A binder for the carboxymuconolactone decarboxylase-like domain-containing protein from Mycobacterium faces a chemically mixed site. The surface is mostly helical, with hydrocarbon side chains lying close to acidic and basic ones. Covering hydrocarbon releases water favorably, but covering a charge is costly unless a suitable partner replaces that water. The problem is to fit one small chain, here a 63-residue minibinder, to both kinds of surface.

Target sequence: MRLHSVARGRFGTRLLFAALRAATRRDIPDIIKMRHYRPRFFGKPFFALVQAVMRGPSPWTVGERELFAAFVSEQNRCQFCATTHVAVASAVLDPAITVAAVSDWRTAAVDDRVRATLGLLEKLTRTPDEIGPPDVRAVLDTGVSPEAVRDAIEVCALFNTINRVADGLDFRLPTTDEGAFNARVLLRLGYR

Starting binder sequence: PSKLSDEDLLVMVDLMYFAMPELQKVITKEELKKELKQFKKENPGFAFMMFQIFIYKKYLKNQ

Computed backbone of the complex, before any changes:
Amino acid sequence: MRLHSVARGRFGTRLLFAALRAATRRDIPDIIKMRHYRPRFFGKPFFALVQAVMRGPSPWTVGERELFAAFVSEQNRCQFCATTHVAVASAVLDPAITVAAVSDWRTAAVDDRVRATLGLLEKLTRTPDEIGPPDVRAVLDTGVSPEAVRDAIEVCALFNTINRVADGLDFRLPTTDEGAFNARVLLRLGYR
Amino acid sequence: PSKLSDEDLLVMVDLMYFAMPELQKVITKEELKKELKQFKKENPGFAFMMFQIFIYKKYLKNQ
């Protein structure tokens, strides 16, 4: 991680992380370390926001919102975020379909609602200046409600911002085992 | 109506400002919060992405 003082931590927090490493036999994700070291940005209010967007009531399932997060993160080339959210989405969706949707949404074996929404999110992420009413209409025409469109856009806005933070701080990539464990934790406990 | 509370919106603004060094060069965080207050008043129920695009066009597009 880019900020050495955050990576090393305070004494009391270092004891907590040592206990967590012992209990889980895994390293602490850098985003969790940031929760304890920079609480103004990454404290309870930040994780409450992420919880509201990713776990709150929505026409989209948890797996579908995690797929949207993974997709946006891949478009931004945020390897930490893409890897993390592919793992979470793959734990509740078909993993091969998840990977295909993230890498090539046009040909992936996802339903038409999801495919059209990924197209909107690609454009919002890569070329936001080109967004217009036809892009939203294409999603609505598959049966996606205006509420569902809004929820997908909120995931997109959130992860466009999180991707920049993760890249700027150069978050460590988890191993495959760590990634699978972290995905199960995010599914079971959410973001709080 | 937006699912994000006023507190959630301020967290998004803080995160946005932290994440964008290019924005930090042209506007202060307090000025960005002022922009959010005005934007929300003029666009009730906005999706936060609309605000992000607005700020990009106003402060960054011609830089």

All structures and binding outcomes here are computed rather than measured. Each variant is made from the best design so far, the running best, and compared with it.

## Variant 1: position 57

Introducing K to M at position 57 is predicted to lower the binder's affinity for the target. The original lysine, in the binder's fourth helix, only grazes the target's D129. The variant cannot be placed reliably on the target, so its contacts are unknown. Methionine has similar reach but no charge, which suggests that attraction to the aspartate matters even without close contact. K57 stays.

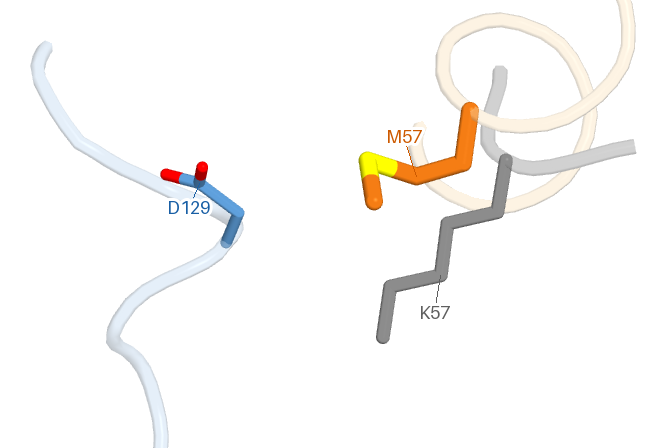
K to M at position 57 beside the target's D129, with the old side chain in gray, the new one in orange and target residues in blue. These views use one predicted model apiece and draw its polar contacts as dashes; some don't hold up in repeat predictions, and the text doesn't count them.

## Variant 2: positions 1 and 15

Following P to G at position 1 and L to K at position 15, the binder is expected to bind far less tightly. The terminal P1 only brushes the target's R150, whereas L15, in the first helix, rests against the target's F46 and T161. No dependable model of the new complex emerges. Burying a charge in place of leucine is the likelier cause, although the mutations are not separated. Both are discarded.

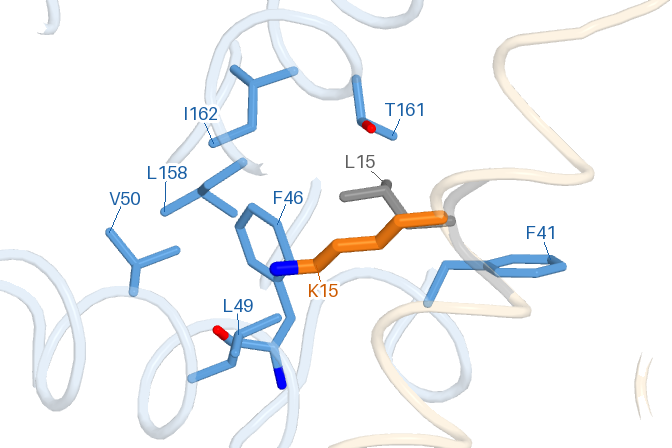
L to K at position 15, with the variant laid onto the earlier design's pose, near the target's F46, L49, L158 and T161.

## Variant 3: position 2

With S to D at position 2, the binder ends up binding worse in the prediction. S2 lies in the N-terminal loop, in slight contact with the target's R150 and E154. The aspartate's placement is uncertain. It could in principle pair with the arginine, but repulsion from the glutamate and neighboring acids may outweigh that attraction. Serine is retained.

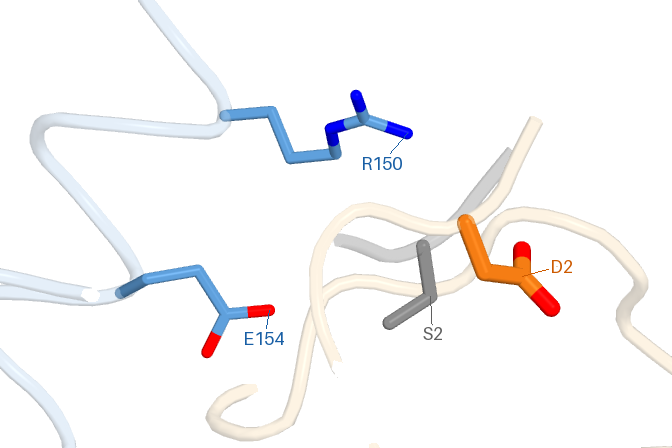
S to D at position 2, beside the target's R150 and E154.

## Variant 4: position 57

K to Y at position 57, compared with the running best, is predicted to reduce affinity sharply. As with methionine, the charge near the target's D129 disappears and the binding arrangement becomes uncertain. The shared loss of charge may explain both declines, with the rigid, bulky ring perhaps adding a further penalty. Lysine again stays.

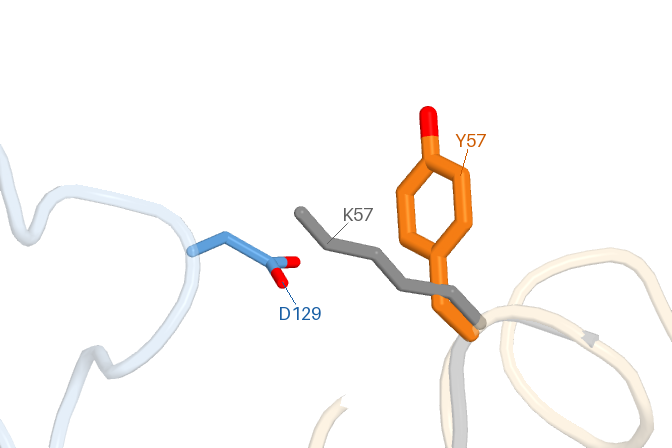
K to Y at position 57, with the variant laid onto the earlier design's pose, near the target's D129.

## Variant 5: positions 3 and 14

Set against the running best, the variant with K to Y at position 3 and D to Y at position 14 is modelled as the weaker binder. From the N-terminal loop, K3 forms salt bridges with the target's E147 and D151 and a hydrogen bond to the backbone of its P57. D14, in the first helix, merely skims the target's F41.

Neither tyrosine can be located with confidence. Since tyrosine cannot form salt bridges, losing K3 is a plausible explanation, but position 14 may contribute. Neither mutation is kept.

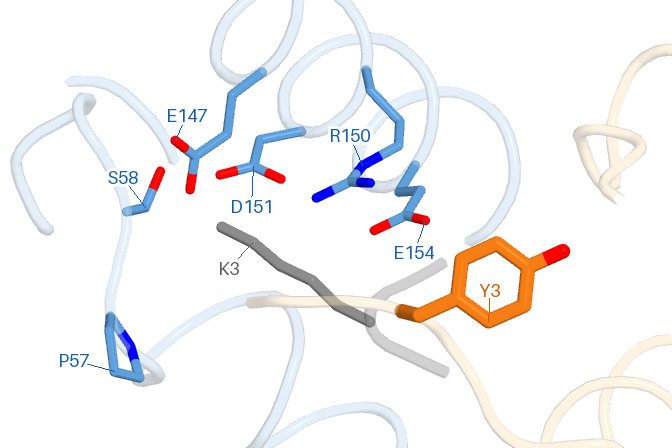
K to Y at position 3, among the target's P57, E147 and D151.

## Variant 6: position 2

Relative to the running best, S to N at position 2 gives a roughly equivalent binder by prediction. Asparagine keeps the faint contact with the target's E154 but not that with R150. Elsewhere, the binder's A47 gains contact with the target's I153, while the binder's F46 loses its backbone hydrogen bond to R150. Asparagine is close to aspartate in shape, so the contrast between them points to charge as the earlier difficulty. With no gain, S2 remains.

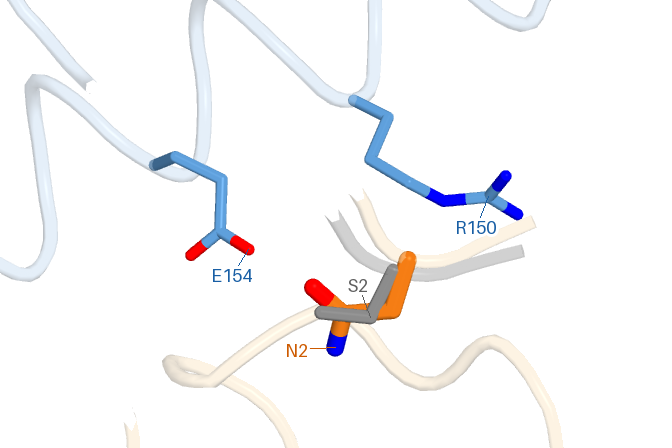
S to N at position 2, beside the target's R150 and E154.

## Variant 7: position 15

Introducing L to F at position 15 lowers the predicted affinity. Leucine fits against the target's F46 and T161, whereas the phenylalanine variant has no well-defined binding mode. Both residues are hydrophobic, so the larger, flat ring probably suits the space poorly. Together with the lysine variant, this suggests that both shape and nonpolar character matter here. L15 is retained.

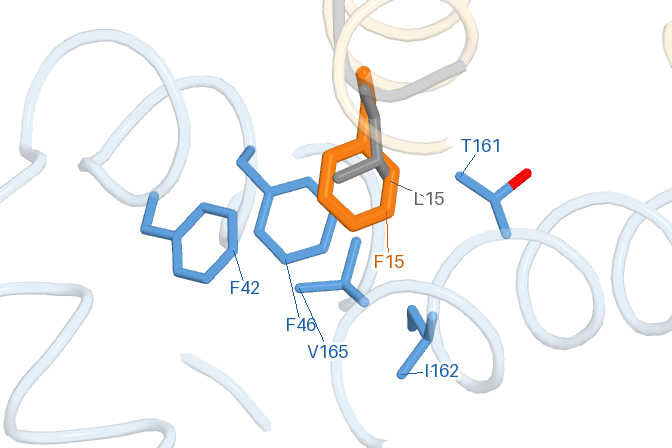
L to F at position 15, near the target's F42, F46, T161 and V165.

## Variant 8: position 8

Following D to H at position 8, the binder is expected to bind more tightly. Old and new side chains both reach from the first helix to the target's L49, so the contacts alone do not explain the gain. One reasonable inference is that a largely neutral ring is easier to hold against leucine than a strongly hydrated carboxylate. H8 enters the running best.

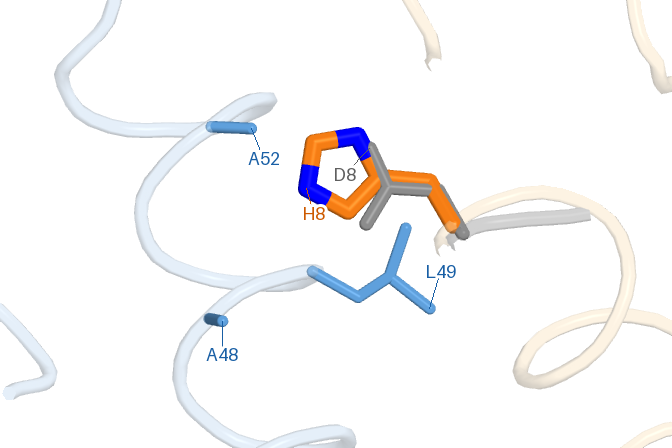
D to H at position 8, facing the target's A48, L49 and A52.

## Variant 9: positions 20 and 52

With M to Y at position 20 and Q to M at position 52, the binder ends up with far better predicted binding. In the loop after the first helix, M20 hardly meets the target's R164, but Y20 lies against it and forms a hydrogen bond. In the fourth helix, M52 preserves the contact of Q52 with the target's A157 while giving up the hydrogen bond to T161.

The binder's A19 gains contact with T161. Meanwhile, R164 loses a hydrogen bond to the backbone of A19 and a salt bridge with the binder's E22. An aromatic ring beside arginine and a less polar side chain beside alanine may each compensate, but neither mutation is tested alone. Both are carried forward.

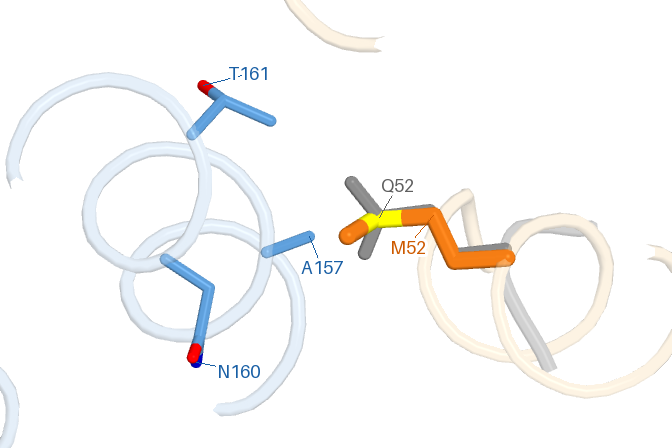
Q to M at position 52, near the target's A157, N160 and T161.

## Variant 10: position 12

M to F at position 12, compared with the running best, is predicted to enhance affinity. Like methionine, phenylalanine extends from the first helix to the target's L49, A157 and L158. The ring probably fills this nonpolar patch more completely, with less flexibility to lose on binding. The binder's A47 and M49 also gain contacts with the target's I153 and C156, respectively, while L15 loses one with the target's F41. F12 joins the running best.

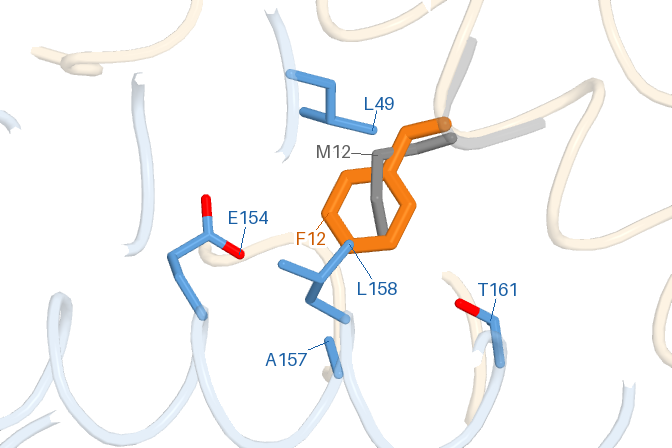
M to F at position 12, against the target's L49, A157 and L158.

## Variant 11: position 12

Against the running best, the variant with F to D at position 12 is computed to bind far more weakly. The ring that covered the target's L49, A157 and L158 is gone, and no trustworthy arrangement is found. Aspartate would leave space unfilled and bring a charge among side chains unable to solvate it. The order of phenylalanine, methionine and then aspartate fits a preference for hydrophobic bulk. F12 stays.

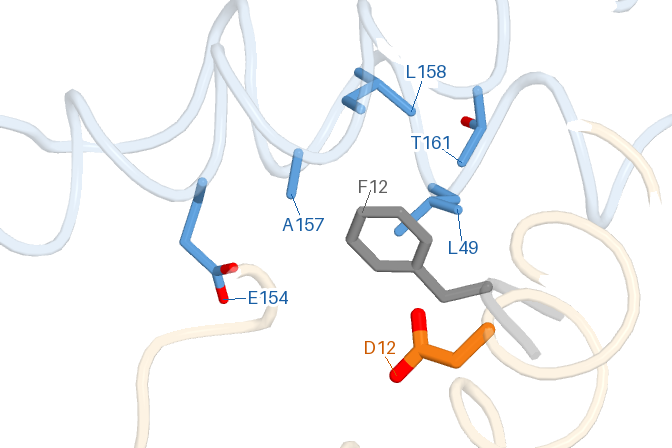
F to D at position 12, with the variant laid onto the earlier design's pose, near the target's L49, E154, A157 and L158.

## Variant 12: positions 20 and 47

Relative to the running best, Y to D at position 20 with A to Y at position 47 makes a far poorer predicted binder. Y20 lay against the target's R164 and hydrogen-bonded to it, while D20 holds no lasting contact despite its complementary charge. In the loop before the fourth helix, Y47 keeps alanine's contact with the target's I153 and adds R150.

Losing the ring at position 20 is a likely cause, though the added bulk at position 47 could also be harmful. Opposite charges evidently do not guarantee a salt bridge. Both mutations are dropped.

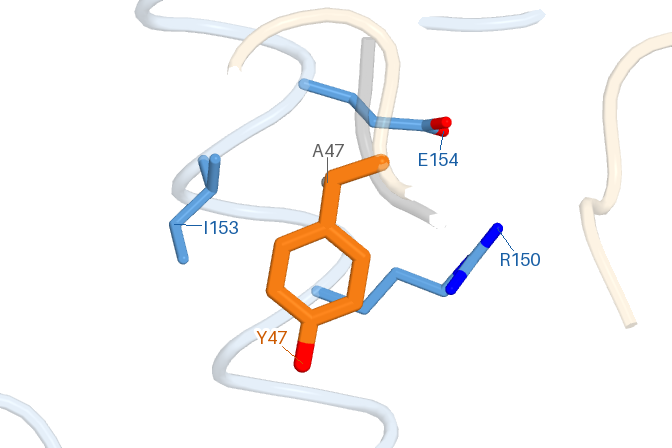
A to Y at position 47, near the target's R150, I153 and E154.

## Variant 13: positions 19 and 56

Introducing A to V at position 19 and Y to L at position 56 greatly lowers the predicted affinity. A19, at the end of the first helix, sits against the target's T161, while Y56, in the fourth, only brushes the target's D129. The new contacts cannot be assigned reliably. Branched valine may crowd the space and is less favorable in a helix than alanine, but the leucine's share is unknown. The running best is unchanged.

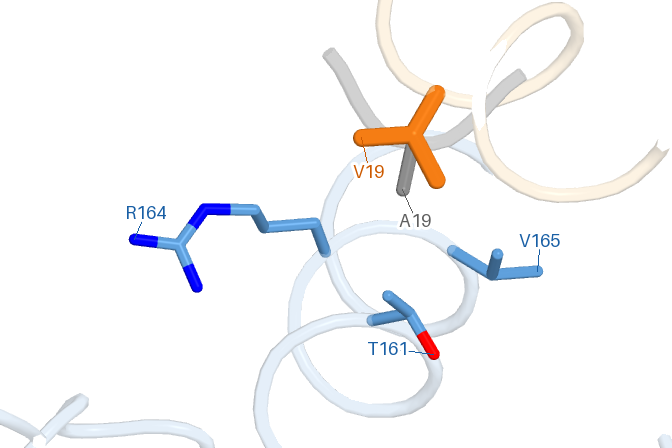
A to V at position 19, near the target's T161, R164 and V165.

## Variant 14: position 20

Following Y to F at position 20, the binder is expected to bind about as tightly as the running best. Phenylalanine still lies against the target's R164 but cannot make the hydroxyl's hydrogen bond. The binder's G45 also loses its backbone hydrogen bond to the target's R150. The ring therefore appears more important than the hydroxyl, consistent with the affinity of aromatic faces for arginine. Y20 is kept.

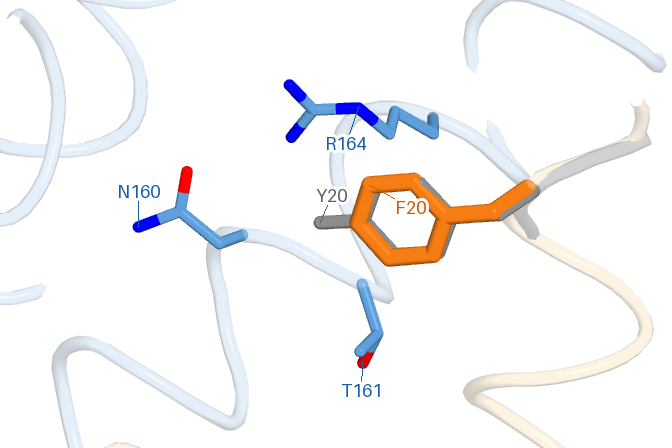
Y to F at position 20, beside the target's N160, T161 and R164.

## Variant 15: positions 8 and 18

With H to M at position 8 and F to W at position 18, the binder ends up binding about as well as before in the model. M8 touches the target's A52, whereas H8 touched L49. Farther along the first helix, W18 retains phenylalanine's contacts with the target's F41, F42 and V165 and also reaches L169. The extra contact brings no net benefit, although opposing effects of the mutations could cancel. Neither is adopted.

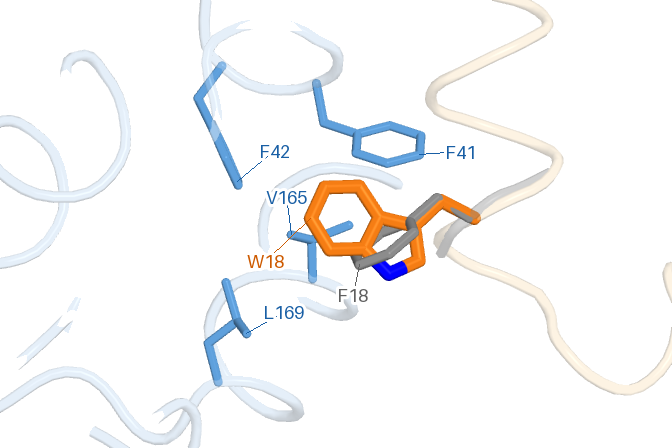
F to W at position 18, among the target's F41, F42, V165 and L169.

## Variant 16: position 56

Y to H at position 56, compared with the running best, is predicted to leave affinity about the same. Tyrosine's marginal contact with the target's D129 gives way to no persistent contact, while the binder's H8 gains one with the target's A52. Position 56 seems to contribute little directly. This strengthens the suspicion of valine in variant 13, without showing that leucine is harmless. Y56 stays.

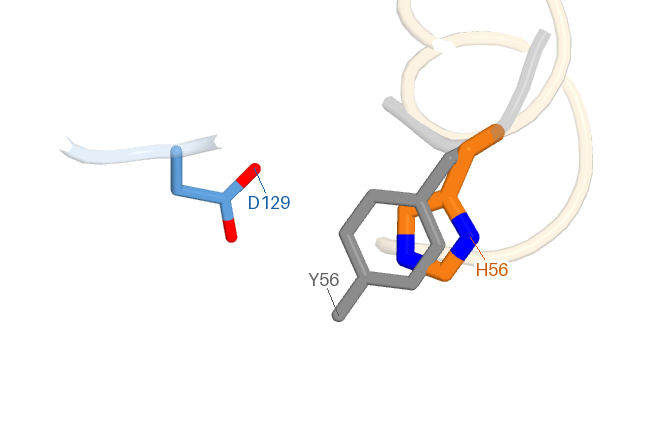
Y to H at position 56, near the target's D129.

## The resulting design

The overall best is variant 10, which carries D to H at position 8, M to F at position 12, M to Y at position 20 and Q to M at position 52. It is predicted to bind far better than the starting design, and its interface is modelled with confidence.

Final binder sequence: PSKLSDEHLLVFVDLMYFAYPELQKVITKEELKKELKQFKKENPGFAFMMFMIFIYKKYLKNQ

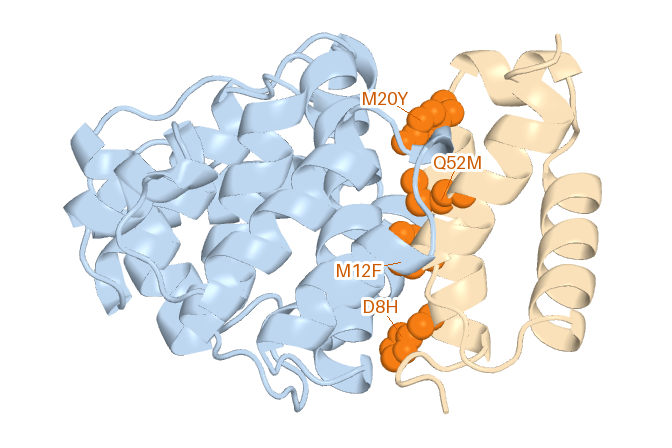
The whole final complex, with the target in pale blue, the binder in pale orange and side chains that differ from the start as orange spheres.

The predictions favor a closely fitted nonpolar center. On the binder's first helix, F12 supplies hydrophobic bulk against the target's L49, A157 and L158, and L15 suits the target's F46 and T161 better than a larger ring. Position 8 prefers histidine to aspartate, position 18 presents an aromatic ring to the target's F41, F42 and V165, and position 19 is probably best kept small. The binder's M49, M52 and I53 extend the nonpolar contact from the fourth helix.

Around this center, the predictions favor an aromatic ring at binder position 20 against the target's R164, and lysines facing the target's acids: K3 toward E147 and D151, and K57 toward D129, which also pairs with K61 in the model. They argue against aspartate at positions 2 and 12 and against neutralizing K57. More tentatively, because these mutations came in pairs, they discourage lysine at position 15, aspartate at position 20 and the loss of K3.